# Design review of an antibody Fv against a Bacillales Fido domain protein

The starting design is an antibody Fv that sits against a helix and strand near the C-terminus of its target, a Fido domain-containing protein from Bacillales. All structures and binding outcomes here are computed, and none has been measured in an assay.

Target sequence: MTRFLTEKEIIFLNALLIEKYTPGEQKGVKSPELLNSAVNRPKQSAFGQDAYPTLWLKAAALYASLCQNHPFHNANKRTGFAAMKQFLWLNGYRFAASEKEAEDYTVKVVTDKPSIEEIAMWIERWAEKR

Starting design: VH: QVQLQESGPGLVKPSETLSLTCTVSGFSVTDRKLHWVRQAPGKGLEWLGVIRSTGYTEYNTPFTSRLTISVDTSKNQFSLKLSSVTAADTAVYYCARQEDTALLHWGQGTLVTVSS VL: EIVLTQSPDFQSVTPKEKVTITCRASQSVGDSLHWYQQKPDQSPKLLIKHAFESASGIPSRFSGSGSGTDFTLTINSLEAEDAATYYCQQYNSFPPTFGQGTKLEIK

Computed backbone of the complex, before any changes:
Amino acid sequence: MTRFLTEKEIIFLNALLIEKYTPGEQKGVKSPELLNSAVNRPKQSAFGQDAYPTLWLKAAALYASLCQNHPFHNANKRTGFAAMKQFLWLNGYRFAASEKEAEDYTVKVVTDKPSIEEIAMWIERWAEKR
Amino acid sequence: QVQLQESGPGLVKPSETLSLTCTVSGFSVTDRKLHWVRQAPGKGLEWLGVIRSTGYTEYNTPFTSRLTISVDTSKNQFSLKLSSVTAADTAVYYCARQEDTALLHWGQGTLVTVSS
Amino acid sequence: EIVLTQSPDFQSVTPKEKVTITCRASQSVGDSLHWYQQKPDQSPKLLIKHAFESASGIPSRFSGSGSGTDFTLTINSLEAEDAATYYCQQYNSFPPTFGQGTKLEIK
């Protein structure tokens, strides 16, 4: 059974990351609609079939939505990455990519907007069963 | 006990396809990322490619046109095919299981000689 | 891709001496640098993972250090059975790559 992150959990991650890396920046949700959309995108289904049927595709959908659509005032890229890692962790995987590899790819997610399938392949490359 | 064992022909003719199988035990081929690494006689280790738990593959750049890695979950095996071989492909071929970012478990290796 | 350069290529060593092997990366690999031992006619064996963590069952005379671009494998009080070729390997960035190897021979 897949464990999905809640809006509350992702809001908490945003606050923690701002305190750790950019204290003084405004915390919190800029667009509740965009946050709700990002949180629910991995759960989407049609005609009884998941839109994102693998763990990797679900993680990619969450990650891309948070990074690209900017539901928070600040730290949207950091929050998107942290949420993706937490989603994997709660579902039995650690993410083993280096900080530099992850920073570079997160920029690519925002600038190049790779397909969800391509992002999922990158996530799976660095995920390790724990 | 985690074990990996390479098998296949020891001799392959030039221009033909080199085909090897790695039989694993103590885990399912879908549990971890699985690699092929080779070593030409007297030379260092050369990474060839990896197959992930989803069946997706990634190959070292010089081999992208000639290398296929595949998995057979019913036999708990994964395989290597390298087409259009030359003498430069003569090597000991190892299969290995990834743990984190390292290769913790290795097969014993099998020598493949490419010769007329 | 990341090039790993080991030094020295060869070293003739005496039992009980301290031996140091280095590995330099062409760009930072953080601590995602691993060391392998390969004895003649054997497969590689993981010695040190993540620059300094001993793999299970590895004698305490083997230790690793370093981060970023410069890494060292140290063998304190070398034993005859340590005659082998040693490789560093990174997987900080795709693709994984190996150093060229350092061969240790017993005098």

Numbering runs sequentially along each chain and follows no antibody scheme. Binder residues are marked VH or VL.

VH makes most of the contacts. On the target helix, VH R52 lies against E124 and R125, VH Y56 rests on M121, and VH E58 forms a salt bridge with R125. On the target strands, VH K33 hydrogen bonds to the A127 backbone and VH Q98 to E128, while VH D31 and VH D100 pair with K129 and R94, respectively. VL Y91, N92 and F94 meet target W126, S98 and R125, in that order.

Trial 1. Checked in silico, VH T54S looks like a large upgrade on the starting design. The threonine in CDR-H2 only grazes target W56 and E124, whereas serine hydrogen bonds to E124 through both backbone and side chain. Removing the methyl group may let the loop settle closer. The gain comes despite losses elsewhere, including a salt bridge from VH R52 to target E124, and this variant becomes the running best.

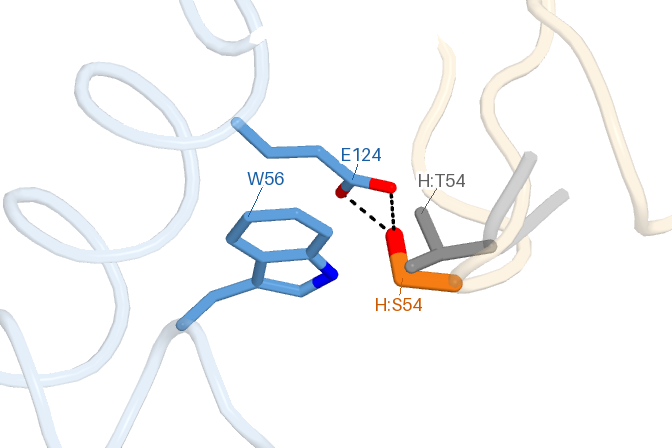
VH T54S beside target W56 and E124, with the old side chain in gray, the new one in orange and target residues in blue. In every panel, a dashed line is a polar contact in that particular model; the text counts only contacts that most of the models share.

Trial 2. Variant VH S54H/Y56F behaves in the prediction as a severely compromised binder. It has no reliable pose, so its new contacts are unknown. Histidine replaces the serine bonded to target E124 and may be too bulky there, while the ring that rests on target M121 loses its hydroxyl. Either mutation could be responsible, and neither is kept.

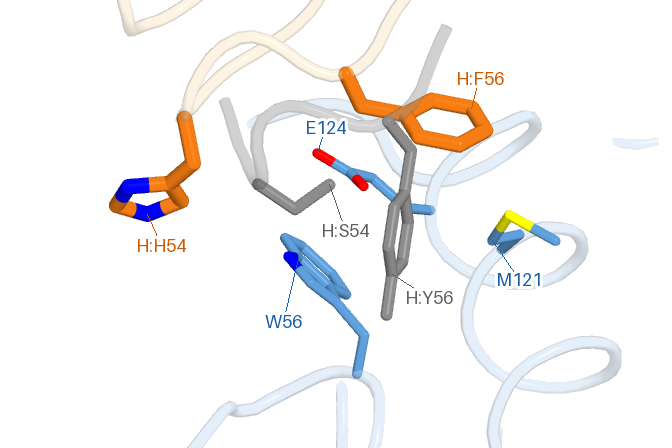
VH S54H/Y56F with target W56, M121 and E124.

Trial 3. The VH R52Y/VL F94Y variant is predicted to leave the Fv better able to bind. VH Y52 lies against target E124 and R125 as the arginine does, but without placing a positive charge beside R125. VL Y94, in CDR-L3, preserves the ring contact with that same target arginine. Elsewhere, VH D100 gains a backbone hydrogen bond to target E128. Relief of charge repulsion is a plausible explanation, though the mutations are not tested separately. Both enter the running best.

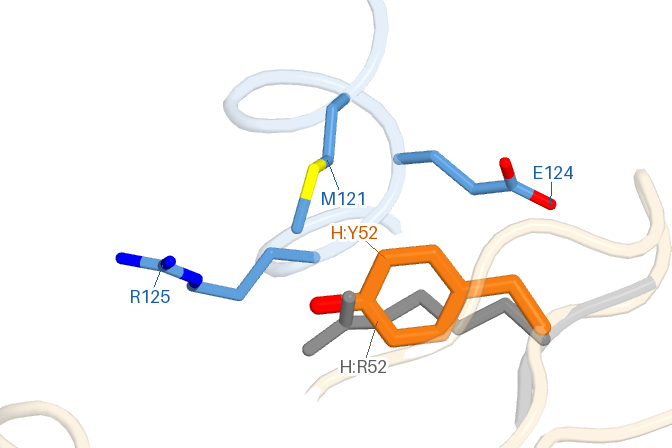
VH R52Y with target M121, E124 and R125.

Trial 4. When you put VH T101K into the binder, predicted affinity rises. The CDR-H3 threonine engages target E128 through packing and a backbone hydrogen bond. Lysine retains both, extends across target A96 and W126, and hydrogen bonds to the A96 backbone. Its long chain and terminal amine probably reach a surface that threonine cannot. The mutation is carried forward.

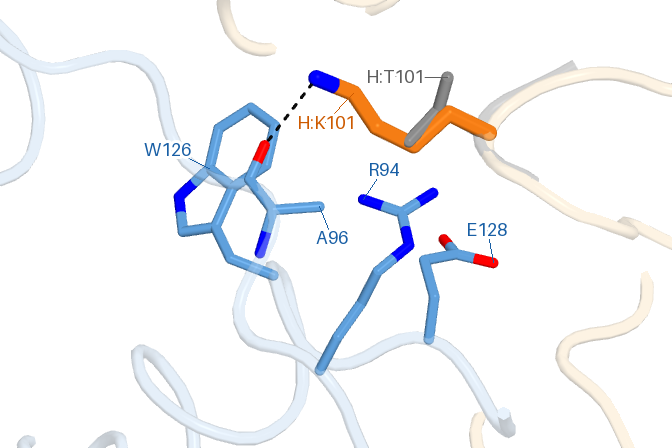
VH T101K with target R94, A96, W126 and E128.

Trial 5. Checked computationally, VH K33F looks like a major downgrade. In the running best, this CDR-H1 lysine lies along target R125 and hydrogen bonds to the backbone of target E124, R125 and A127, where the helix gives way to a strand. A phenyl ring cannot donate those bonds, which may be why the variant cannot be placed with confidence. The lysine stays.

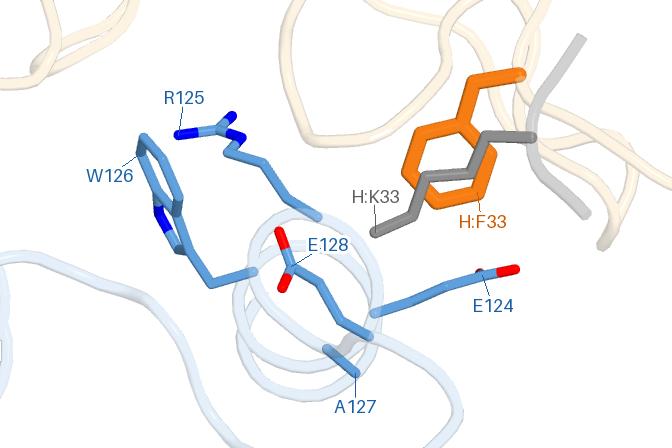
VH K33F with target E124 through E128.

Trial 6. Variant VH Y56D/VL N92R is modelled as a much poorer binder, with no dependable pose. Beforehand, VH Y56 covers target M121, and VL N92 only brushes target S98 and W126. Aspartate may be a poor neighbour for methionine and the nearby target E124, and arginine adds bulk and charge to CDR-L3. Their effects cannot be separated, and both are dropped.

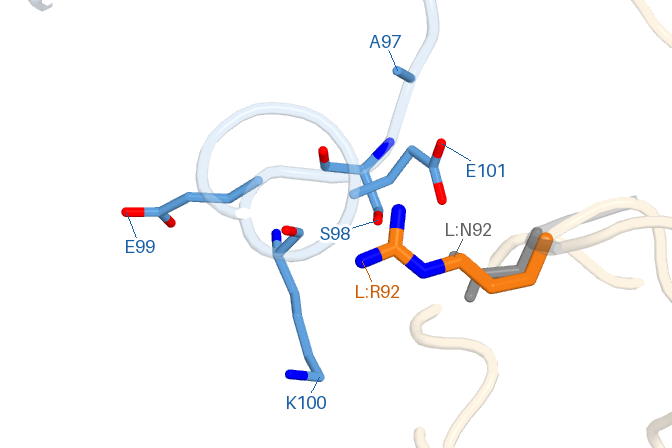
VL N92R laid onto the earlier design's pose, with target A97 through E101.

Trial 7. The VL Y94R variant is expected to leave the Fv less able to bind. Arginine still lies against target R125, as the tyrosine does, but it brings two positive charges together. Repulsion is the likely cost, and the running best keeps its tyrosine.

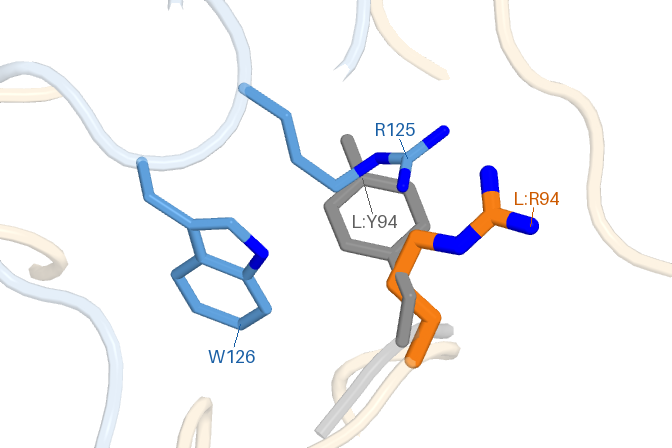
VL Y94R with target R125 and W126.

Trial 8. When you put VH Y52T/K101N into the binder, computed affinity falls sharply. VH T52 scarcely reaches target E124, giving up the ring's contact with both E124 and R125. VH N101 still bonds to the target A96 backbone, but loses the lysine's packing and its backbone bond to target E128. VH K33 also loses its bond to the target E124 backbone. Both shorter side chains may contribute by leaving surface uncovered, and neither is retained.

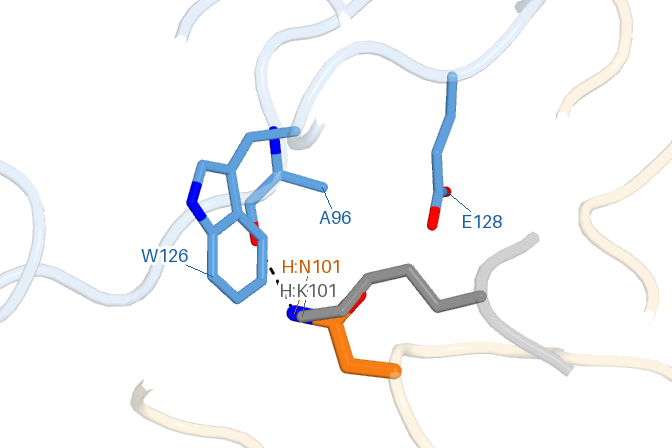
VH K101N with target A96, W126 and E128.

Trial 9. In silico, VH S53M/E58Q looks like a downgrade. VH M53 gains contact with target W56 and Y93 and keeps the backbone bond to target E124, but loses the serine's side-chain bond to it. VH Q58 trades the salt bridge with target R125 for a neutral hydrogen bond. The added packing apparently fails to repay these polar losses in CDR-H2, though the share of each mutation is unknown. The running best is unchanged.

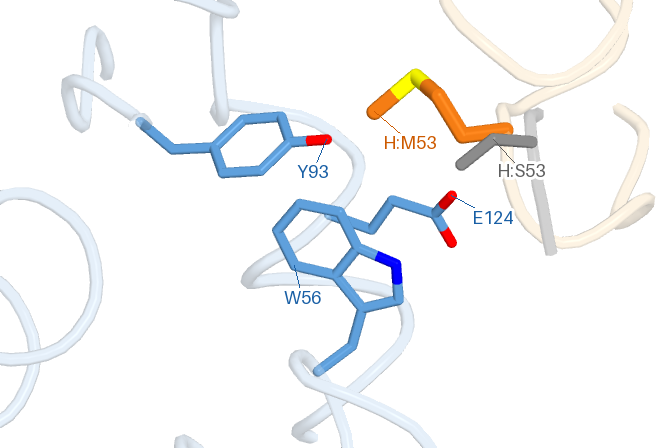
VH S53M with target W56, Y93 and E124.

Trial 10. Variant VH E58Q/VL Y91N behaves as a greatly weakened binder in the prediction. The salt bridge to target R125 and the aromatic packing against target W126 both dwindle to marginal contacts. This trial and the previous one together suggest that the charge of VH E58 matters, but neither isolates it. Both mutations are set aside.

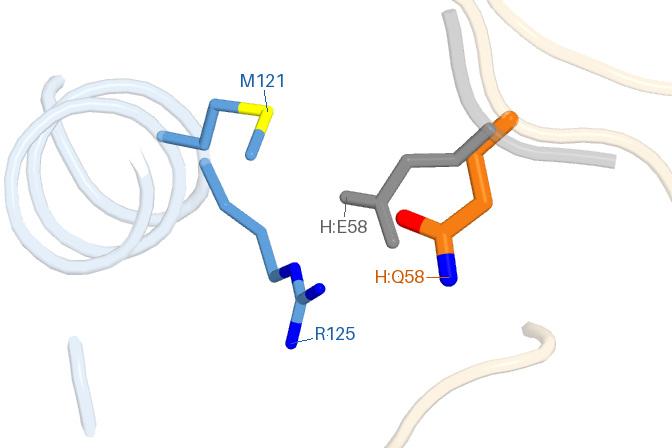
VH E58Q with target M121 and R125.

Trial 11. The VH R32Y/VL Y91H variant is predicted to leave the Fv about as able to bind as the running best. VH Y32 removes a positive charge near target K129, but also most of the contact with it. VL H91 makes only glancing contact with target W126, where tyrosine packs. Reduced repulsion may offset the lost packing, or both changes may matter little. Neither is carried forward.

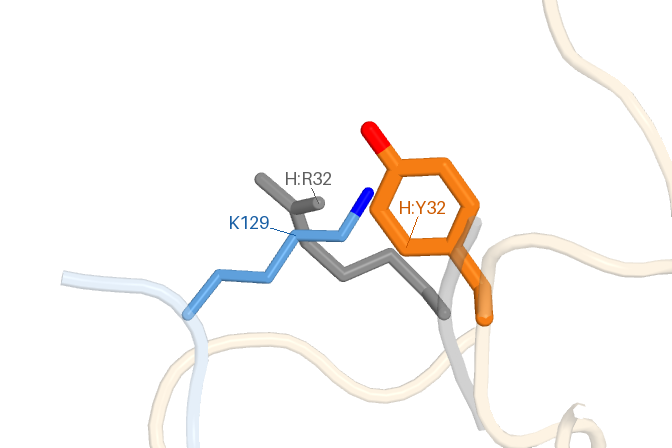
VH R32Y with target K129.

Trial 12. With VH Q98N/VL S93F in the binder, predicted affinity falls. VH N98 keeps the hydrogen bond to target E128, and VL F93 skims target W126 just as serine does, so the direct contacts do not explain the result. The cost may be indirect: VH D100 now sits near the like charge of target E128, and VL Y91 loses its packing against target W126. The running best stands.

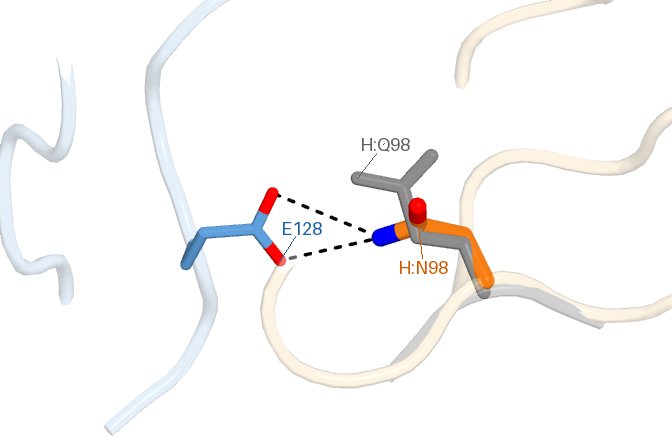
VH Q98N with target E128.

Trial 13. Checked in silico, VH K33R looks like a steep downgrade, and no trustworthy pose emerges. Arginine preserves the charge, so charge alone seems insufficient here. As phenylalanine also fares badly, the likely requirement is lysine's compact amine, which fits among the backbone carbonyls of target E124, R125 and A127 where a broad guanidinium group may not. The mutation is dropped.

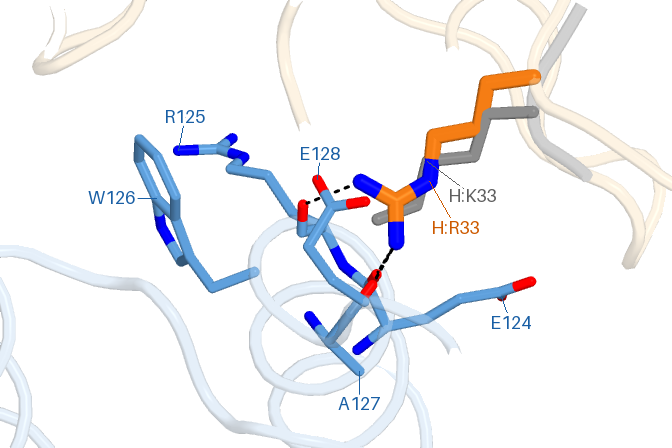
VH K33R with target E124 through E128.

Trial 14. Variant VH Y56S/VL Y94F is modelled as an improved binder. VH S56 gives up the ring's packing and only lightly touches target M121 and E124, while VH E58 gains contact with M121. VL F94, the starting residue, lies against target R125 just as tyrosine does. The smaller serine may give VH E58 room, but neither mutation can be credited alone. Both are kept.

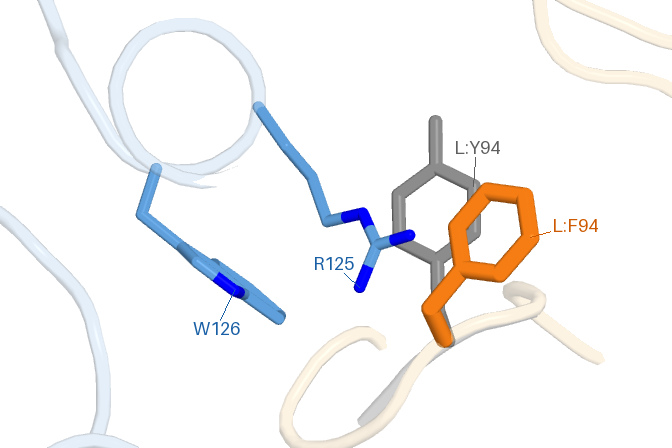
VL Y94F with target R125 and W126.

The trial 14 variant is the best overall. It carries VH R52Y/T54S/Y56S/T101K, with VL back at its starting sequence. It is predicted to bind far better than the start, and its interface is modelled with confidence.

Final design: VH: QVQLQESGPGLVKPSETLSLTCTVSGFSVTDRKLHWVRQAPGKGLEWLGVIYSSGSTEYNTPFTSRLTISVDTSKNQFSLKLSSVTAADTAVYYCARQEDKALLHWGQGTLVTVSS VL: EIVLTQSPDFQSVTPKEKVTITCRASQSVGDSLHWYQQKPDQSPKLLIKHAFESASGIPSRFSGSGSGTDFTLTINSLEAEDAATYYCQQYNSFPPTFGQGTKLEIK

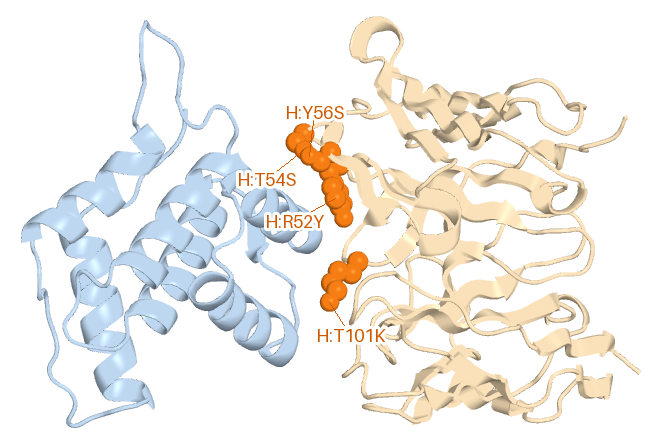
The whole final complex, with the target in pale blue, the binder in pale orange and side chains that differ from the start as orange spheres.

The predictions favor a binder that holds the target from E124 to K129, by backbone as well as side chains. The clearest evidence comes from single mutations: lysine at VH 33 to bond to the backbone at the helix end, a small serine at VH 54 for target E124, and lysine at VH 101 to reach target A96 and W126. Around target R125, the favored designs have neutral aromatic rings at VH 52 and VL 94 and a glutamate at VH 58, although the VH evidence comes from paired mutations. They also retain VH S53 for target E124, VH Q98 for target E128 and VL Y91 for target W126. The salt bridges from VH D31 and D100 remain, but are never varied.

The predictions disfavor replacing VH K33, even with arginine, and adding a positive charge beside target R125. Less certainly, they argue against bulk at VH 53 and 54, shorter side chains at VH 52 and 101, and neutralizing VH E58.